The target is a heavy metal transporter from Actinomycetes, possibly just one domain of it. Its binding site consists mostly of loops, with a short stretch of helix and a little strand alongside.

Target sequence: MSTQTFHATGLTCGHCASAVQEELTALDGVEGAEVTVVKDGASTIVVTTVRDLGQDEVSAALDEAGGYELVTPLGA

The binder is an antibody Fv, numbered sequentially along each chain.

Starting sequences: VH: QVQLQQSAAELARPGASVKMSCKASGYTSTDYGFHWVKQRPGQGLEWIGYIIPSYGVAEYNQNFKDKTTLTADKSSSTAYMQLNSLTSEDSAVYYCARRDDDGEEIYWGQGTLVTVSA VL: DIVLTQSPASLAVSLGQRATISCRASESLSFGGENDLNWFQQTPGQPPKLLIYGASNLASGVPARFSGSGSGTDFSLNIHPMEEDDTAMYFCQQDFTVQETFGGGTKLEIK

The predicted pose of the binder on its target:
Amino acid sequence: MSTQTFHATGLTCGHCASAVQEELTALDGVEGAEVTVVKDGASTIVVTTVRDLGQDEVSAALDEAGGYELVTPLGA
Amino acid sequence: QVQLQQSAAELARPGASVKMSCKASGYTSTDYGFHWVKQRPGQGLEWIGYIIPSYGVAEYNQNFKDKTTLTADKSSSTAYMQLNSLTSEDSAVYYCARRDDDGEEIYWGQGTLVTVSA
Amino acid sequence: DIVLTQSPASLAVSLGQRATISCRASESLSFGGENDLNWFQQTPGQPPKLLIYGASNLASGVPARFSGSGSGTDFSLNIHPMEEDDTAMYFCQQDFTVQETFGGGTKLEIK
């Protein structure tokens, strides 16, 4: 069991958080997902898994949940 | 405390473009959106969108998506808004705004007046 | 987009009395006991100022004579007692969705 942290934009409420949790936990090997919503900023998604998730599959899950965008901070 | 300083008033011709700025001073995080709001004389407020400088990501009101381009410079804590293909309907005061990290307060710029005249 | 309808458009209130401004949303702004409806005050020639966030939470530095209430689709801003400095435009605003919207505004004056 390990955790991975992702960031996404476009989330505004707990309903968005629940939709993201649902799509991520439907991915193979995902045991849980915790979403902290930050309006007008990057929300934090902590996924508990038995394997490493790829960015493409996380991005697809976010898109399916509500068209949310997987993002990474720009460099220093 | 935090202050948002907006660029000077603009006078432009129809069909031109203008680019205005909003610079944050004092302590601010670049992880939160710099919002832009339009207010025509004697009228209400319209949300244009925001940009998050740390990510370079913008969200737009669909009505402004073809009118506006939002950019930012993370290193100078400055957000920019460009208005394209100006018409008289674009004559307004444009505010920038940013909520504090706790969300209990919103900092506003003083506004930038754009006047579009032939 | 979520439409916010304010009423009345204009209101005159005597000093010391209660002013009440309504905001109705075209869709519920509620999830999990939270209501994403904010109230702003705007004095002529000035930028807006946040008064209330989350329907009922007083923003930093705002006097306790301002209060917000409501849930779902129906919200109110209450000012008691009314003071001279409260003459302004008042706007509700929702950030329940990414497509943020403002109400049309209410002009509040001293009677």

Every structure and binding outcome here is computed, and none is measured. Each mutant is compared with the template, meaning the best design so far.

Heavy-chain G33F leaves predicted affinity far below the template's. This CDR-H1 glycine makes a backbone-to-backbone hydrogen bond with target D40, and with phenylalanine the complex has no reliable placement. Such a close approach probably leaves no room for a ring.

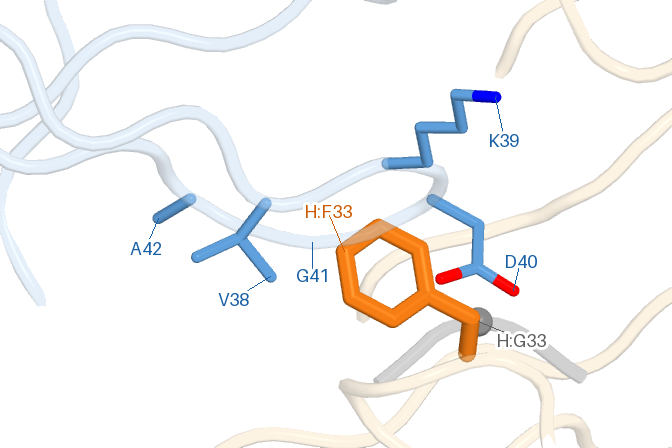
Heavy-chain G33F laid onto the template's pose near target V38 to A42, with the old side chain gray, the new one orange and target residues blue. Throughout, dashed lines are the polar contacts of just the one model drawn; the text goes by what most predictions agree on, which may be fewer bonds.

In the heavy-chain G33R mutant, the modelled hold on the target is weaker. Arginine might seem a natural partner for target D40, but the binding mode again becomes uncertain. Even a flexible, oppositely charged side chain appears too large here.

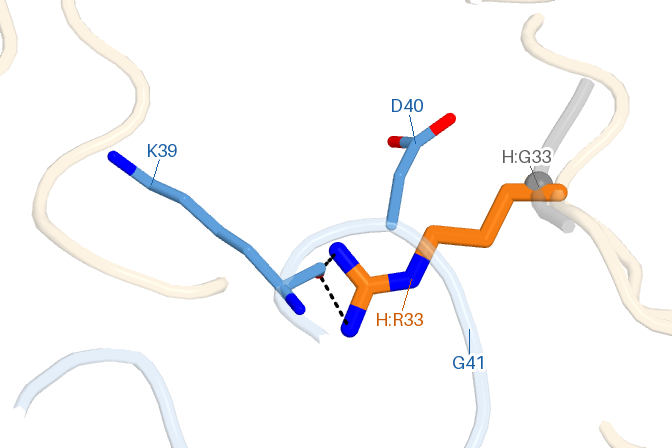
Heavy-chain G33R beside target K39, D40 and G41.

After heavy-chain S54N, the binder is expected to roughly match the template's affinity. This CDR-H2 position bonds to target L74 backbone to backbone, which asparagine does just as serine did. Heavy-chain I52 loses contact with target D40, and light-chain F96 with target C13, at no evident cost.

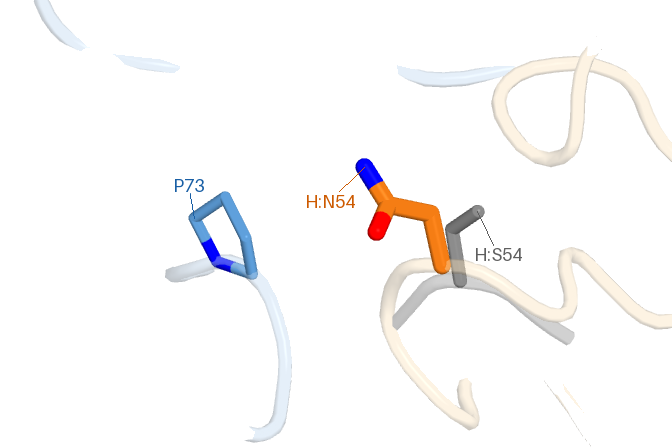
Heavy-chain S54N near target P73.

When heavy-chain V57P is introduced, predicted binding declines sharply. The valine rests against target T9, while the proline mutant has no dependable docked structure. Proline restricts the backbone and removes an amide hydrogen, so it may distort CDR-H2.

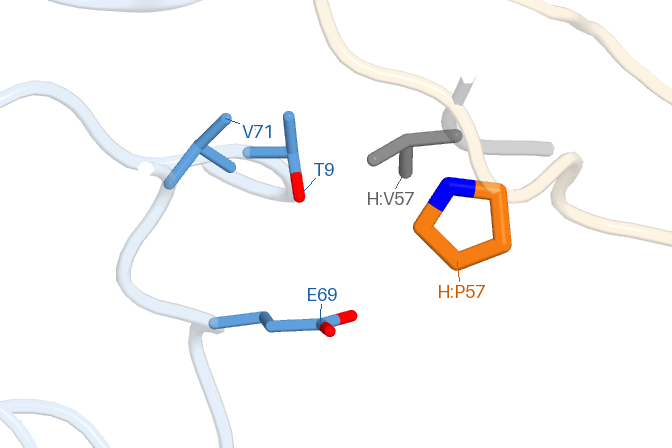
Heavy-chain V57P with target T9, E69 and V71.

Heavy-chain I52H lowers computed affinity. The isoleucine lies against target D40 and G41, and with histidine it is unclear how the partners meet. A flat, polar ring may fit this spot less well than a branched hydrocarbon.

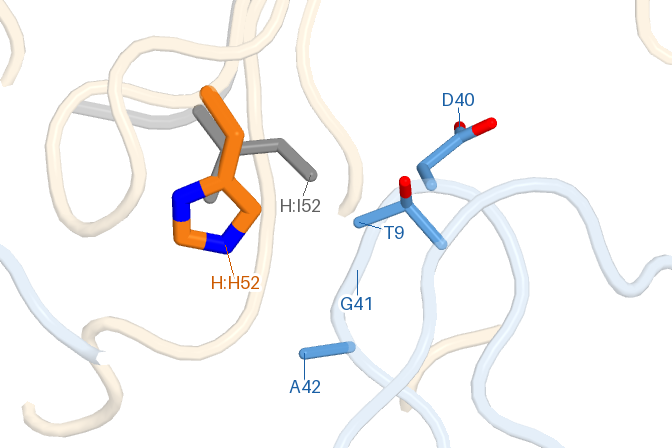
Heavy-chain I52H with target T9, D40, G41 and A42.

With heavy-chain Y50F, the predicted grip is weaker. The tyrosine sits against target D40, and removing just its hydroxyl leaves the complex without a trustworthy arrangement. The template shows no hydrogen bond from that hydroxyl to the target, so the contacts don't explain the loss.

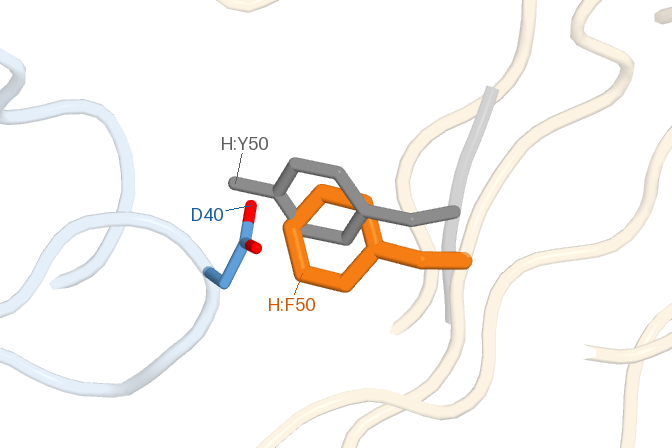
Heavy-chain Y50F beside target D40.

After light-chain E100Y, the binder shows a predicted gain in affinity. The CDR-L3 glutamate has no consistent contact with the target, whereas tyrosine hydrogen-bonds to target D40. The likely benefit is twofold: a negative charge leaves the aspartate's neighborhood, and a hydrogen-bond donor arrives.

Elsewhere, heavy-chain V57 picks up target V71, while heavy-chain I52 lets go of target D40 and light-chain V98 of target T12. This mutant becomes the template.

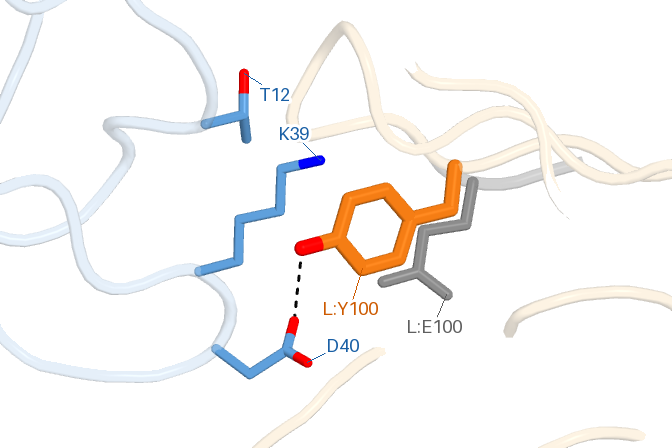
Light-chain E100Y with target T12, K39 and D40.

When heavy-chain S54G goes into that template, modelled binding holds steady. Glycine keeps the backbone bond to target L74, and heavy-chain Y55 adds a contact with target H7. Serine, asparagine and glycine perform alike, suggesting that the backbone does the work here. The template keeps its serine.

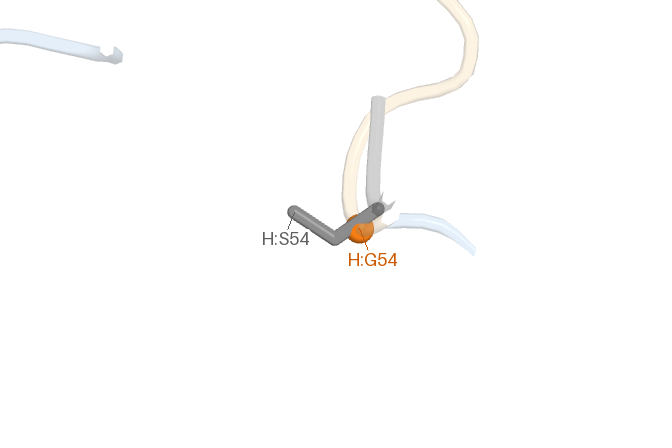
Heavy-chain S54G, with no target residue close enough to draw.

Heavy-chain G33E + V57T reduces predicted affinity. The binder docks differently: E33 gives up the glycine's bond to target D40, instead touching target P73 and L74 and hydrogen-bonding to the L74 backbone. T57 meets target H7 where valine met V71. The shift fits the idea that position 33 lacks room in the original arrangement, though neither substitution can be blamed alone.

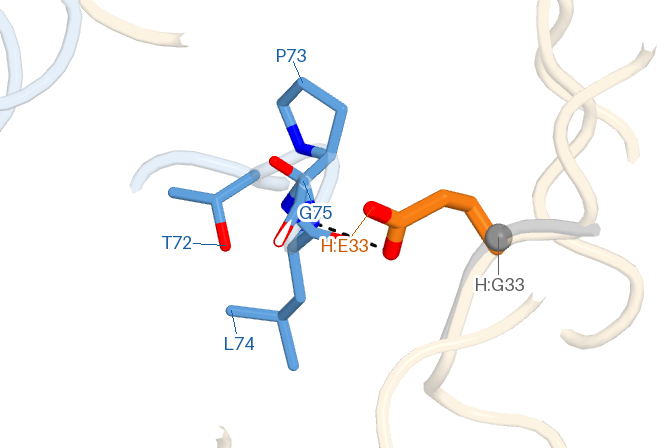
Heavy-chain G33E near target T72, P73, L74 and G75, with the old binder laid onto the new pose.

In the light-chain D95T + Y100F mutant, the computed hold is about the same. The interface, however, is rearranged. D95 had a salt bridge with target K39, while T95 makes a backbone hydrogen bond to target Q55. F100, lacking the hydroxyl that reached target D40, lies against target P73, L74 and G75.

A tie in a different binding mode does not show that the old contacts are dispensable in the original one. Neither substitution is kept.

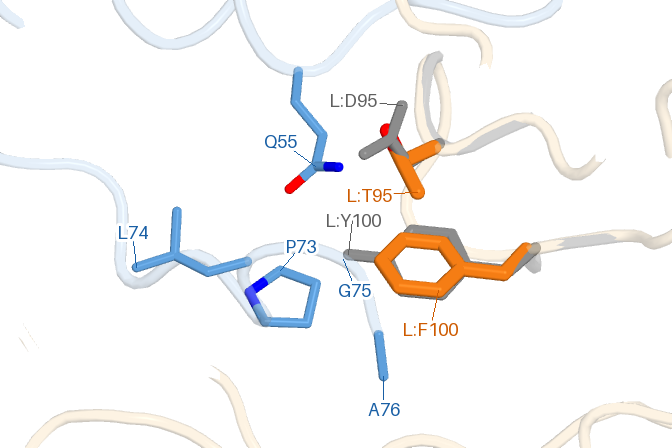
Light-chain D95T + Y100F near target Q55 and P73 to A76, with the old binder laid onto the new pose.

After heavy-chain Y32Q, expected affinity is on a par with the template's. The tyrosine leans on target V38, whereas glutamine only grazes target V38, K39 and D40. Heavy-chain Y55 again gains target H7. The CDR-H1 ring seems not to be essential, but the template stays as it is.

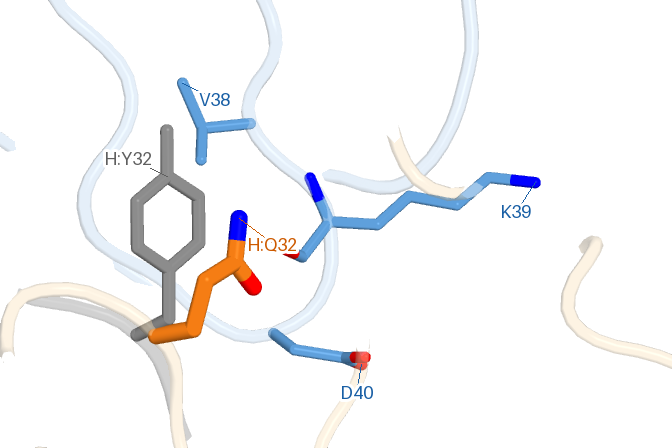
Heavy-chain Y32Q with target V38, K39 and D40.

When heavy-chain Y50E is introduced, predicted binding declines. Tyrosine's contact with target D40 gives way to an unresolved binding mode. Repulsion between two carboxylates could contribute, but neutral phenylalanine also loses ground, so the position may need tyrosine's particular mix of ring and hydroxyl.

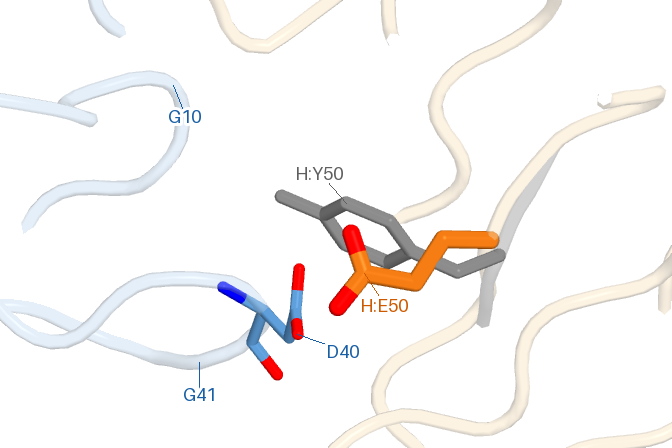
Heavy-chain Y50E laid onto the template's pose near target G10, D40 and G41.

Heavy-chain Y32M + light-chain F31Y raises predicted affinity. Methionine trades the tyrosine's packing against target V38 for a light brush with V38, K39 and D40. In CDR-L1, the new tyrosine covers target G14 and H15 as phenylalanine did, and heavy-chain R99 gains a contact with target K39.

The added hydroxyl may suit this polar patch of helix, or methionine may let its neighbors settle closer. Neither substitution is tested alone, so the credit is shared, and both enter the template.

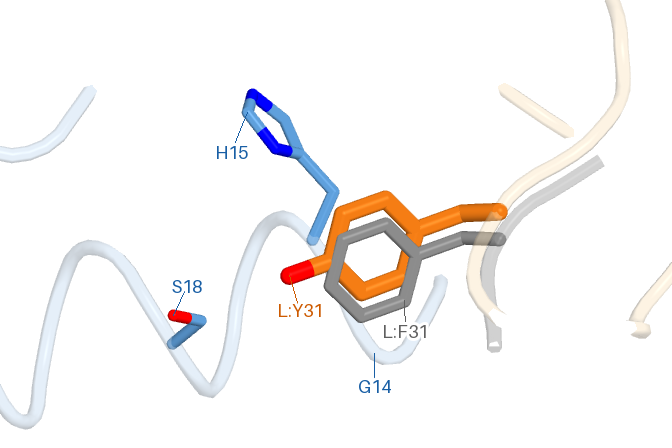
Light-chain F31Y with target G14, H15 and S18.

In the light-chain F96W mutant, the modelled hold is essentially unchanged. Tryptophan keeps phenylalanine's backbone hydrogen bond to target T12 and its contact with C13, and adds packing and a backbone hydrogen bond with target H15. Heavy-chain I52 reaches target T9, and light-chain E34 bonds to the backbone of target G14.

Light-chain D95, though, loses a backbone hydrogen bond to target K39, which may offset these additions. Phenylalanine stays.

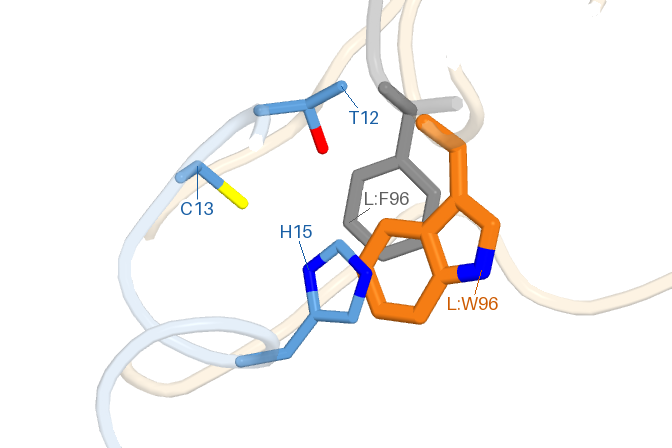
Light-chain F96W with target T12, C13 and H15.

After heavy-chain V57A, the binder shows a computed gain in affinity. Alanine still touches target V71, as valine did. Nearby, heavy-chain Y55 gains target H7 and heavy-chain E59 hydrogen-bonds to the backbone of target G10. The smaller side chain plausibly lets CDR-H2 nestle closer without proline's backbone constraint. This substitution is kept.

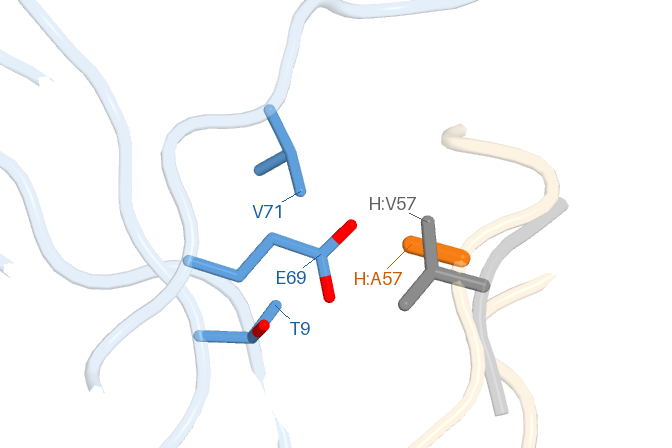
Heavy-chain V57A with target T9, E69 and V71.

That mutant is the best overall, carrying heavy-chain Y32M + V57A and light-chain F31Y + E100Y. It is predicted to bind far better than the starting design, although its modelled interface is only moderately certain.

Final sequences: VH: QVQLQQSAAELARPGASVKMSCKASGYTSTDMGFHWVKQRPGQGLEWIGYIIPSYGAAEYNQNFKDKTTLTADKSSSTAYMQLNSLTSEDSAVYYCARRDDDGEEIYWGQGTLVTVSA VL: DIVLTQSPASLAVSLGQRATISCRASESLSYGGENDLNWFQQTPGQPPKLLIYGASNLASGVPARFSGSGSGTDFSLNIHPMEEDDTAMYFCQQDFTVQYTFGGGTKLEIK

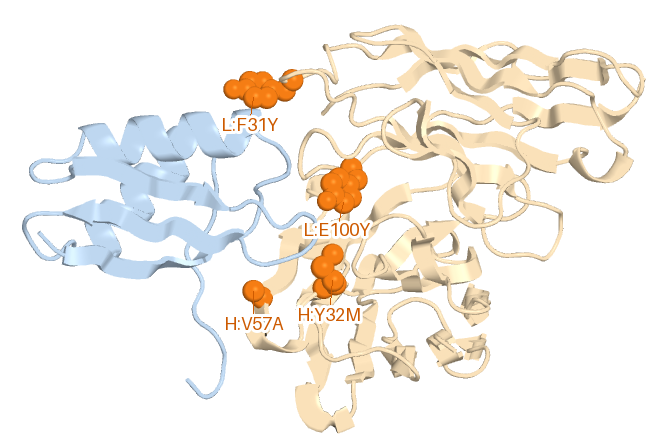
The final complex, with the target pale blue, the binder pale orange and side chains that differ from the start as orange spheres.

The predictions favor a binder built around target K39 and D40. Light-chain D36 and D95 supply negative charges for the lysine. The aspartate takes a salt bridge from heavy-chain R99, hydrogen bonds from heavy-chain H35 and light-chain Y100, and a backbone bond from heavy-chain G33. Tyrosine at heavy-chain 50 and isoleucine at 52 are preferred beside this loop.

Aromatic side chains cover the flanks. Heavy-chain Y55 spans target H7, A42 and V71 to P73, and light-chain F96 meets target T12 and C13. Light-chain Y31 lies over target G14 and H15 and, in the final model, hydrogen-bonds to target S18. Heavy-chain 57 does best with a small alanine, while heavy-chain 32 and 54 tolerate some variety.

The predictions argue against bulk at heavy-chain 33, proline at heavy-chain 57, and acidic side chains near target D40.